Mutational analysis of a minibinder against a Vibrio molybdate-binding protein

The target was the substrate-binding protein of a Vibrio molybdate ABC transporter.

Target sequence: MAKNRSNLSCCLAAAMLFSSNSYSQSLTLAVANNFYRPMKALASDYTQLHSDDVEISTGSTGQLYAQIVNGAPFDLFFSADQRRPQLLVEKQLAEDQFTYAQGVLVAWSPVENLDVKSELFSANFQYLAIADPKLAPYGLAAQQMLEKHQKWQGVQNKLVIGKGLNATYQFVFTGNAQIGLLAKSQVYQQGEFQSGSVWQVPSSDYQSIKQDAVTLTLGKGKASATQFIAYLKSDRAKAIIRSYGYLTD

Starting sequence of the 67-residue minibinder: MKTELEILRDKVKKLFVEEFEELGAKEVEELFELIMDEELLEELSNYDEEELKKFVKSFGPFIKNSN

Computed backbone of the complex, before any changes:
Amino acid sequence: MAKNRSNLSCCLAAAMLFSSNSYSQSLTLAVANNFYRPMKALASDYTQLHSDDVEISTGSTGQLYAQIVNGAPFDLFFSADQRRPQLLVEKQLAEDQFTYAQGVLVAWSPVENLDVKSELFSANFQYLAIADPKLAPYGLAAQQMLEKHQKWQGVQNKLVIGKGLNATYQFVFTGNAQIGLLAKSQVYQQGEFQSGSVWQVPSSDYQSIKQDAVTLTLGKGKASATQFIAYLKSDRAKAIIRSYGYLTD
Amino acid sequence: MKTELEILRDKVKKLFVEEFEELGAKEVEELFELIMDEELLEELSNYDEEELKKFVKSFGPFIKNSN
Repeated sequence: MAKNRSNLSCCLAAAMLFSSNSYSQSLTLAVANNFYRPMKALASDYTQLHSDDVEISTGSTGQLYAQIVNGAPFDLFFSADQRRPQLLVEKQLAEDQFTYAQGVLVAWSPVENLDVKSELFSANFQYLAIADPKLAPYGLAAQQMLEKHQKWQGVQNKLVIGKGLNATYQFVFTGNAQIGLLAKSQVYQQGEFQSGSVWQVPSSDYQSIKQDAVTLTLGKGKASATQFIAYLKSDRAKAIIRSYGYLTD
Repeated sequence: MKTELEILRDKVKKLFVEEFEELGAKEVEELFELIMDEELLEELSNYDEEELKKFVKSFGPFIKNSN
């Protein structure tokens, strides 16, 4: 009877259409290095919910910015700052800028069960590691916090300046400094601090460290890009982001 | 006094200006400010002189395509 063959033909036609849709599945992200691990987790969670593939390319924000300006075929850009997303929007190379994550400053020591806040404010350390306040957002945040508590001048002779956030962590991890002012994301994952003792610096003590994303020209009007952005704004995705030591709205 | 990383930043900026001098120092410095960040600079701190020059040359397309 023709009913069974027409039903089979409809299923095959639908499968062919969905197969075509599946082959357009790649969503290509340019992601700042500090957000690579959270984005891998988000992409993994997303692919359990949706059929799209998510490809992640990482680099420093400046390197990714240069690649995008040179026409690199990314759909979405996840910057470590707000400035480069803003510049791309102004150049009409991007749209729909939003803050996807906010950095958190912590004081950390590898020593267990230490009152890090008390040790920091009493200058009870040989060396304090920070990133360069002139070059690094977390270094500026460290300076702002110490200035707000009238401690900045008193620690000058005890500072060791890391070449960047990773080097700052290494000074403390190797014992070359006793306390470091770090990103929470360096010592926090899966909803918990990994080791040592920590004081989470109140967000009111420094200028917020906002990380913004944009939809690039190639991703404009792309259903998978729109869907992924909607996913990122969901409570489910925000919980994952927070589990890596970031703030979300 | 400048930190070692601040000194490196000035050195890399000078290398950009020297490599792309035909565009003019001011324009090259403005483009340098768009690409240089703390994380990239930290990576460059592990480079020798030959690696830095190769890195600077790799930005030729970006420098020439930007306004």

All structures and binding outcomes described here were predicted by computation, and none was measured.

1. The starting design, the first incumbent, received T3R/L40N. Binder T3, in the N-terminal loop, had hydrogen-bonded to target D132, and L40, in helix 3, had rested against target Q63. The pair greatly weakened predicted binding and was discarded. No reliable complex emerged, so the loss of either contact could have been responsible.

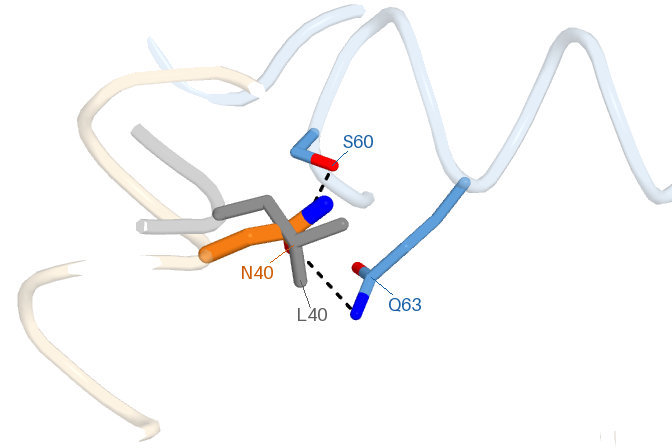
Binder mutation L40N beside target S60 and Q63, with the old side chain in gray, the new one in orange and target residues in blue. The close-ups each come from a single predicted structure, whose polar contacts are dashed; the text follows the consensus of the predictions, so the two can differ.

2. L5M/E39D changed a helix 1 leucine lying against target L135 and K163, and a helix 3 glutamate that hydrogen-bonded to target N33 and touched target S60. The predicted strength of binding grew, and the variant became the incumbent. D39 preserved the glutamate's contacts, while M5 kept only target K163. Binder E6 gained contact with target K134, and binder E38 lost target L135. The shorter acid may have held the same partners with less flexibility, but neither mutation was tested alone.

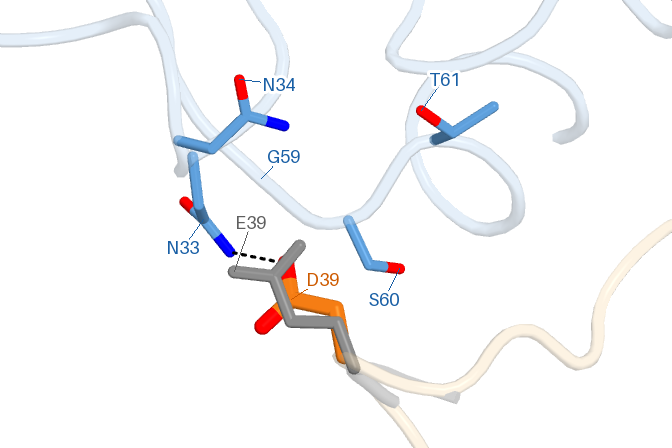
Binder mutation E39D with target N33, S60 and T61.

3. In E4Q/D37Y, helix 1 residue E4 had only grazed target K163, whereas D37, in the loop before helix 3, had hydrogen-bonded to target S60 and the backbone of target T61 and G62. Modelled engagement of the target waned sharply, and the incumbent stayed. The variant could not be placed with confidence. An aromatic ring may have been too large so near the target backbone, although E4Q could have contributed.

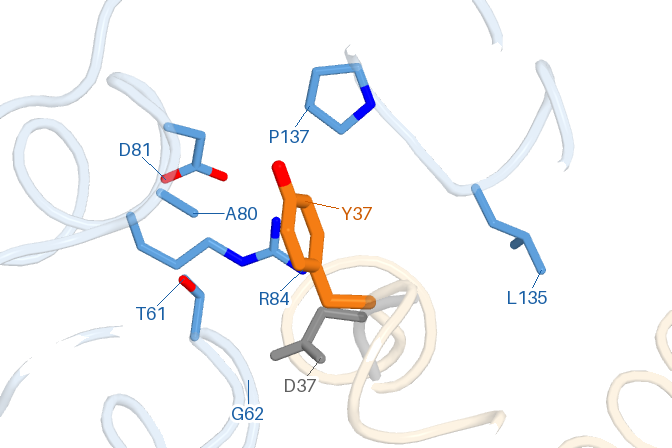
Binder mutation D37Y among target residues including T61, G62, R84 and L135.

4. R9V replaced a helix 1 arginine that had brushed target L135. The prediction was a regression from the incumbent, which was retained. V9 made no stable contact. Binder T3 lost its hydrogen bond to target D132, and binder E6 its packing against target D132 and K134. New contacts from binder I35 and E42 to target G62 and N166, respectively, did not compensate. A short, β-branched residue, poorly suited to helices, may have loosened this end of the interface.

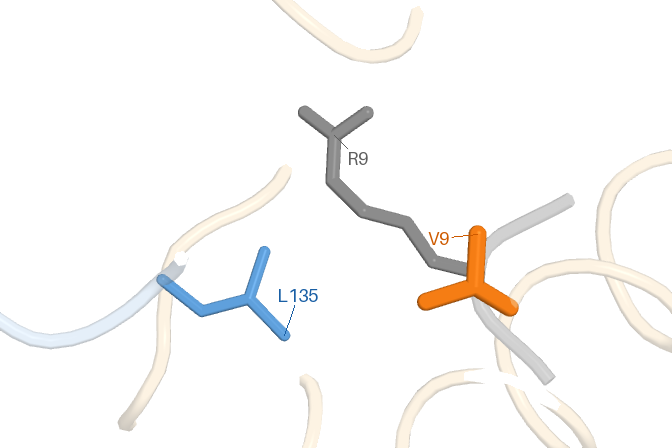
Binder mutation R9V near target L135.

5. E38A/E42R replaced two helix 3 glutamates. E38 had lain against target A136 and G164 and hydrogen-bonded to the backbone of target L165; E42 had met target K163 and G164 and bonded to the backbone of target A167. In essence, the pair reduced predicted binding drastically, and it was rejected. No credible bound arrangement was found. Carboxylates accept hydrogen bonds well from backbone amides, a role that alanine and arginine side chains presumably could not fill.

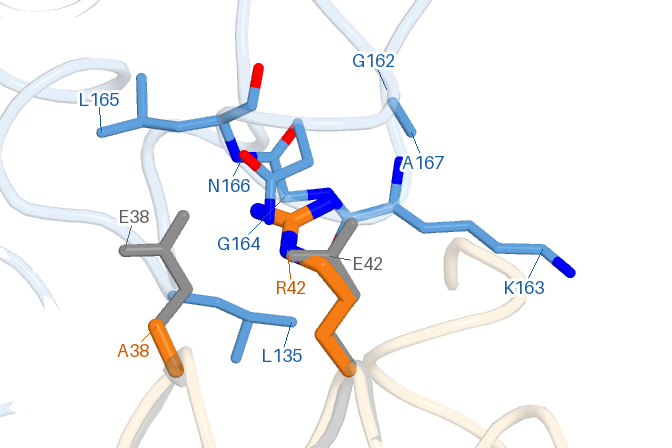
Binder mutations E38A/E42R, superimposed on the earlier design's pose, with target L135 and G162 to A167.

6. E33L/F55I altered helix 2 residue E33, which had formed a backbone hydrogen bond with target R83, and helix 4 residue F55, which had lightly touched target Q63. Predicted affinity was much weaker, and the incumbent stood. The model gave no dependable complex. The modest original contacts did not explain so large a loss, which may have arisen within the binder's own fold.

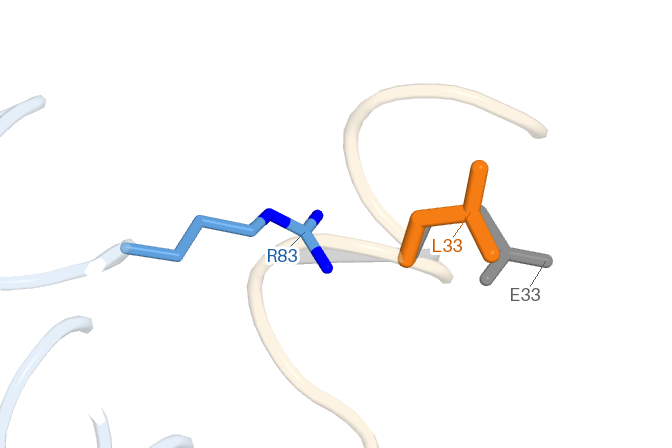
Binder mutation E33L, overlaid on the earlier design's pose, beside target R83.

7. D37T/E38M removed adjacent acids at the start of helix 3. D37 had hydrogen-bonded to target S60, T61 and G62, and E38 to the backbone of target L165. The mutations left predicted binding about as it was and were not adopted. T37 contacted target T61, G62 and R84 and still bonded to the G62 backbone, while M38 lay against target L135 and A136. Among other shifts, binder D39 gained a bond to the backbone of target T61, and binder L34 lost target Y65. New packing may have offset the lost bonds, so neither charge appeared indispensable.

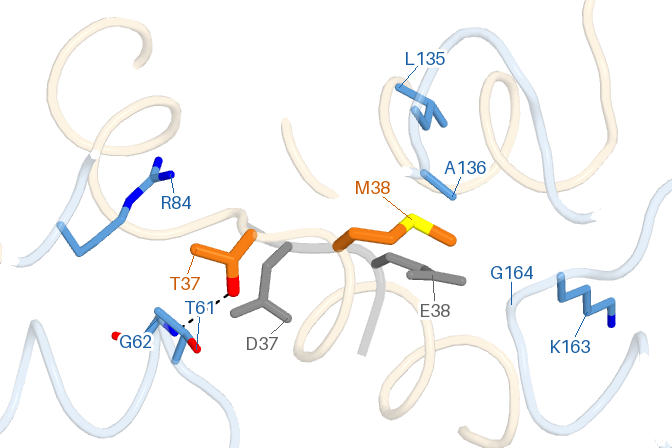
Binder mutations D37T/E38M with target T61, G62, R84, L135 and A136.

8. L31Q placed a polar residue at a helix 2 position that had made no lasting contact with the target. The computed strength of binding grew, and the mutation was carried forward. Q31 likewise made no such contact, but binder E33 gained a backbone hydrogen bond with target R84. The benefit was probably indirect, perhaps through a small adjustment of helix 2.

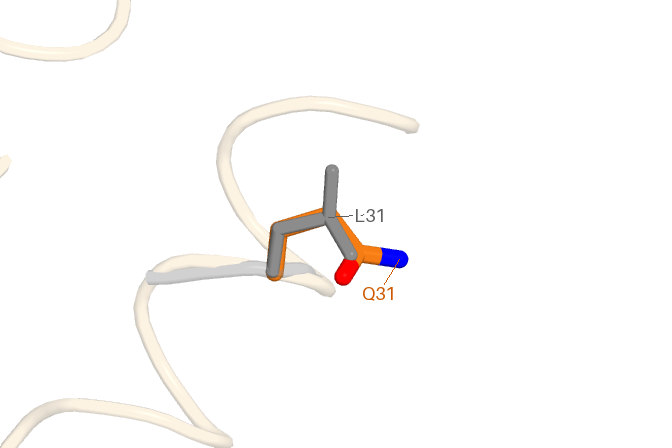
Binder mutation L31Q, with no target residue near enough to be drawn.

9. R9Y/L23V/E27K combined changes in helix 1, a loop and helix 2. Of the old residues, only R9 had reached the target, glancing off its L135. Predicted engagement intensified, and all three mutations entered the incumbent. Y9 packed against target L135, whereas V23 and K27 had no persistent partners. An aromatic ring covering the leucine was a plausible source of the gain, though the trial did not isolate it.

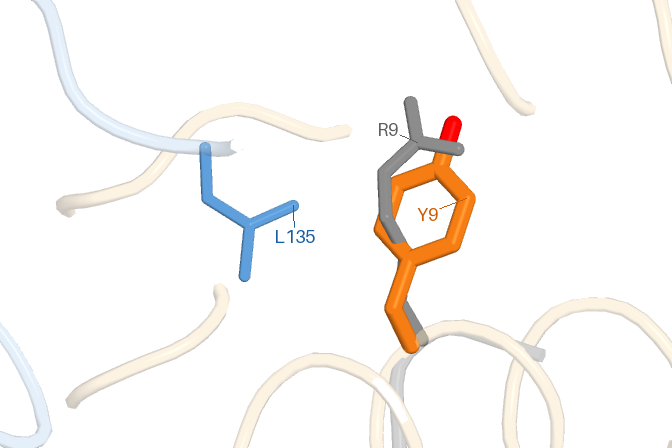
Binder mutation R9Y near target L135.

10. T3V changed the loop threonine that had hydrogen-bonded to target D132 and by now also touched target I161. The variant was predicted to bind less well than the incumbent and was dropped. V3 kept the packing but lost the bond. Binder E6 gained a salt bridge with target K134, and binder D37 lost its bond to target S60. Because valine resembles threonine in shape, the missing hydroxyl was the likely cause.

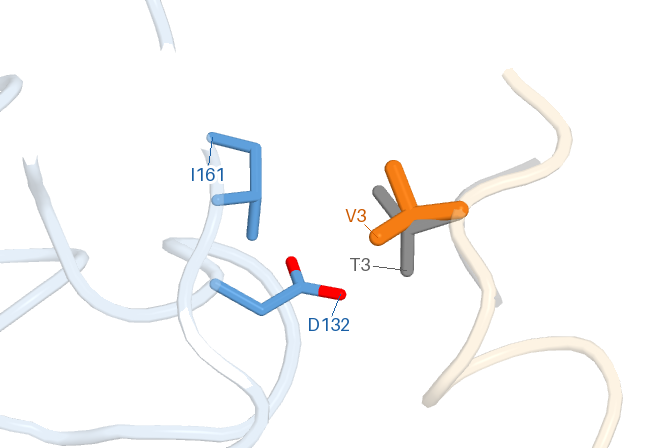
Binder mutation T3V with target D132 and I161.

11. T3V/E6Q/I35V joined the same substitution to two others. Helix 1 residue E6 had contacted target D132, K134 and L135, despite sharing the aspartate's charge, and helix 2 residue I35 had skimmed target G62, Q63, A66 and R84. The net effect was a large reduction in expected binding, and the incumbent remained. Q6 hydrogen-bonded to target D132, V3 lost stable contact, and V35 kept the same faint contacts. Relieving the apparent repulsion was evidently insufficient, although the individual effects could not be separated.

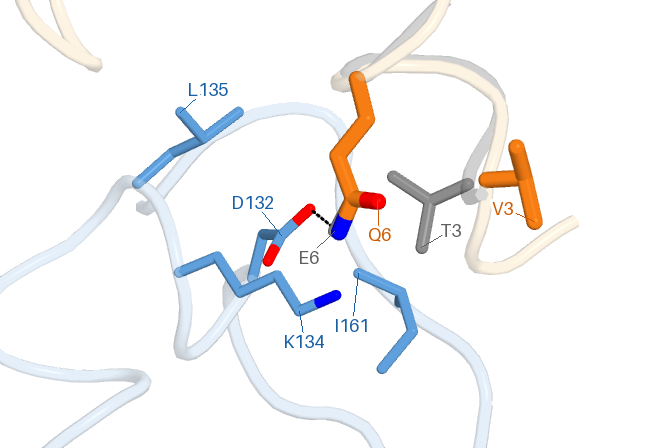
Binder mutations T3V/E6Q with target D132, K134, L135 and I161.

12. I35H altered only the helix 2 isoleucine that had lightly met target G62, Q63, A66 and R84. Modelled affinity weakened severely, and the mutation was rejected. No trustworthy pose was obtained. The isoleucine may have occupied a confined space unsuited to a polar ring, giving it more importance than its light contacts implied.

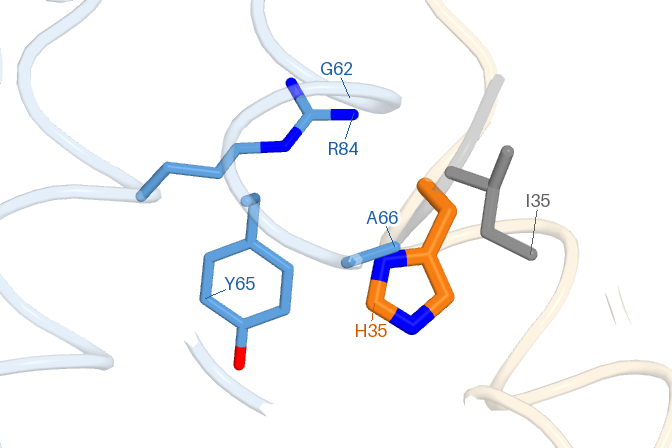
Binder mutation I35H, superimposed on the earlier design's pose, with target G62, Y65, A66 and R84.

13. L41R/E42K/F59I affected helices 3 and 4. L41 had grazed target L135, E42 had contacted target K163, G164 and N166 while bonding to the backbone of target A167, and F59 had rested on target A66. The mutations greatly weakened predicted binding and were not kept. The binder could not be reliably positioned. Added positive charge near target K163 and the loss of a hydrogen-bond acceptor were possible causes, as was the smaller residue at binder position 59.

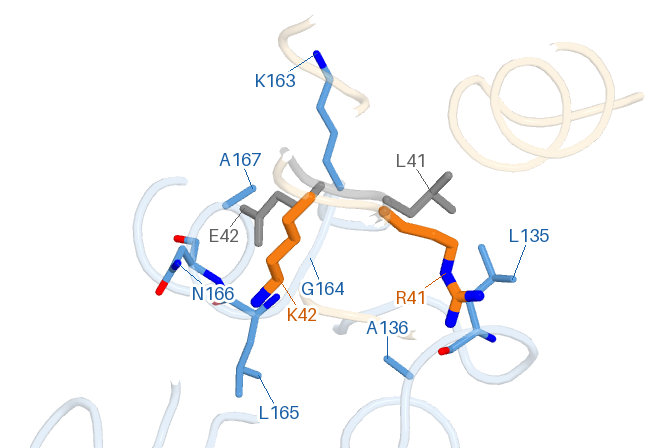
Binder mutations L41R/E42K, overlaid on the earlier design's pose, with target L135, A136 and K163 to A167.

14. I35F/L40I/E42N revisited three binder sites: I35 near target G62, L40 against target Q63, and E42 bonded to the backbone of target A167. The expected strength of binding shrank markedly, leaving the incumbent in place. No convincing complex formed in the model. Crowding by a ring at position 35 would agree with trial 12, but the reshaped residue 40 and shortened residue 42 could also have mattered.

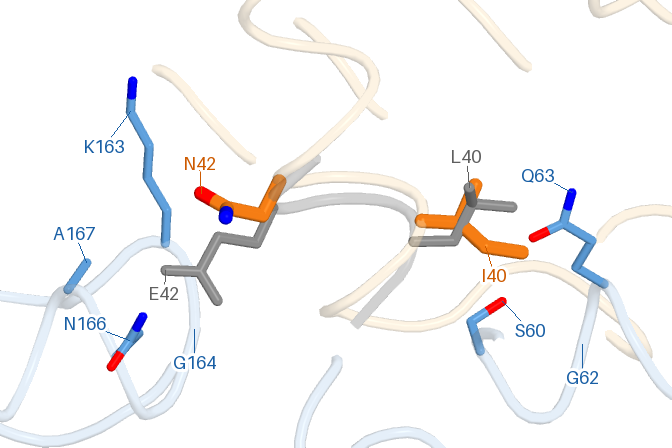
Binder mutations L40I/E42N with target Q63, K163, N166 and A167.

15. E42D/S45L shortened the glutamate that had bonded to the backbone of target A167 and replaced a helix 3 serine at the edge of target K163. Computed engagement waned steeply, and the pair was discarded. L45 packed against target K163, but D42 merely brushed target N166, and binder D37 lost its bond to target S60. Since the charge was conserved, the result suggested that reach mattered at position 42, with the caveat that S45L was also present.

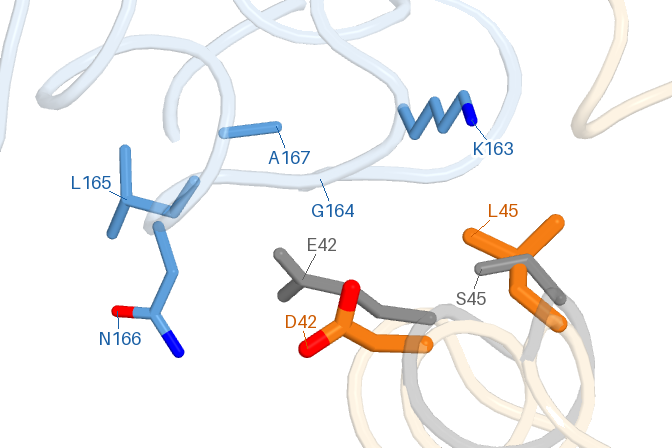
Binder mutations E42D/S45L beside target K163 to A167.

16. In L34M/M36F/F59T, helix 2 residue L34 had lain against target Y65, both it and loop residue M36 had made backbone hydrogen bonds with target R84, and F59 had covered target A66. The prediction fell far below that for the incumbent, which was retained. Both backbone bonds survived, and M34 additionally reached target R83 and L87, but T59 lost stable contact and binder D37 no longer bonded to target S60. Removal of the helix 4 ring may have outweighed the added packing.

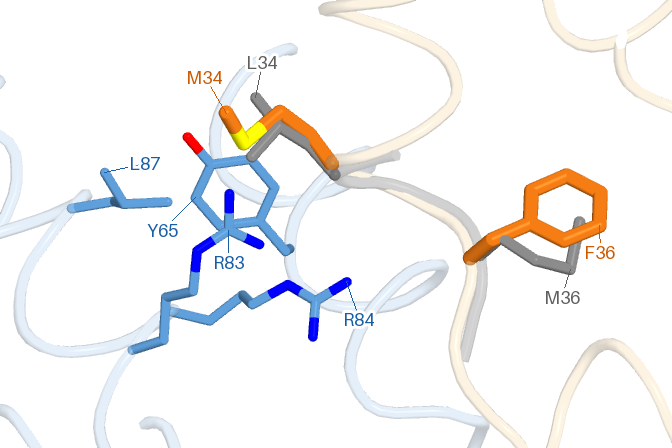
Binder mutations L34M/M36F with target Y65, R83, R84 and L87.

17. E4L/L34F/F55M again changed the leucine beside target Y65, together with E4 and F55, which had marginally touched target K163 and Q63, respectively. Overall, the combination reduced predicted binding greatly and was rejected. F34 kept the leucine's contacts and added target R83 and L87, while L4 and M55 had no stable partners. These contacts did not explain the loss; strain from the larger residue 34 or poorer internal packing without F55 remained possible.

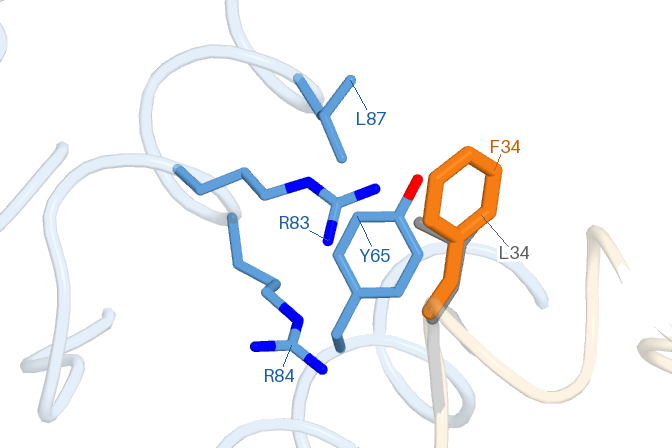
Binder mutation L34F with target Y65, R83, R84 and L87.

18. E38N replaced the helix 3 glutamate that had touched target A136 and G164 and bonded to the backbone of target L165. Predicted affinity was far weaker, and the incumbent stood. N38 lay against target L135 and A136 and bonded instead to the backbone of target K163. Binder E42 lost its bond to target A167, although binder E6 gained a salt bridge with target K134. As methionine had been tolerated here alongside D37T, lost length seemed a better explanation than lost charge.

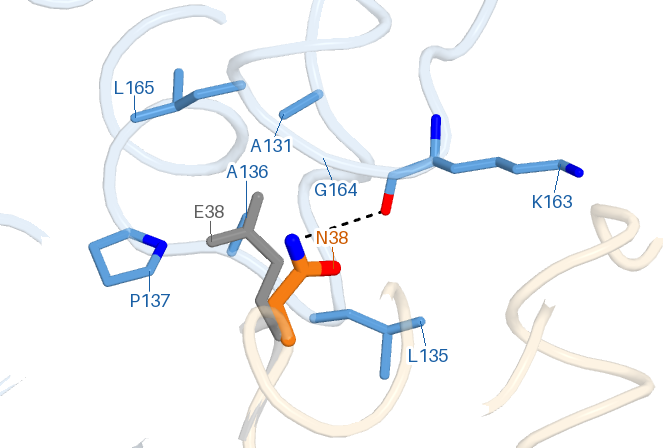
Binder mutation E38N with target L135, A136, K163, G164 and L165.

The best design overall was that of trial 9. It carried L5M/R9Y/L23V/E27K/L31Q/E39D and was predicted to bind far better than the starting design, through a confidently modelled interface.

Final sequence: MKTEMEILYDKVKKLFVEEFEEVGAKKVEEQFELIMDEDLLEELSNYDEEELKKFVKSFGPFIKNSN

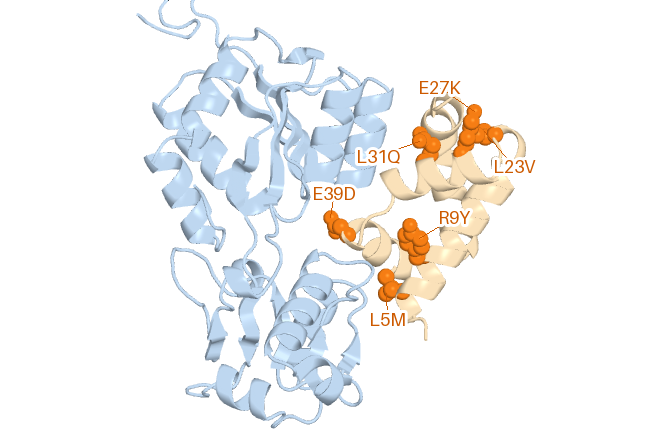
The whole final complex, with the target in pale blue, the binder in pale orange and side chains that differ from the start as orange spheres.

The predictions favored a binder whose central residues hydrogen-bonded to the target's backbone and small polar side chains. Binder D37 met target S60 to G62, binder D39 met target N33, and binder E38 and E42 reached the backbone of target L165 and A167. The preferred side chains appeared to be small and polar at position 37, long at 38 and glutamate at 42, although position 42 was never varied alone. Near the binder's N-terminus, the predictions favored a hydroxyl at position 3 for target D132 and, less certainly, an aromatic ring at 9 for target L135. Hydrophobic binder residues L34, L40, F59 and F62 covered the target helix from Q63 to N70, while the backbone around the end of binder helix 2 engaged target R84.

The clearest changes to avoid, each predicted to be harmful on its own, were valine at binder position 3 or 9, histidine at 35 and asparagine at 38. Combinations that put basic residues in helix 3, shortened E42, placed a ring at 37, or replaced L34, L40, F55 or F59 were also disfavored, even where they added contacts with the target.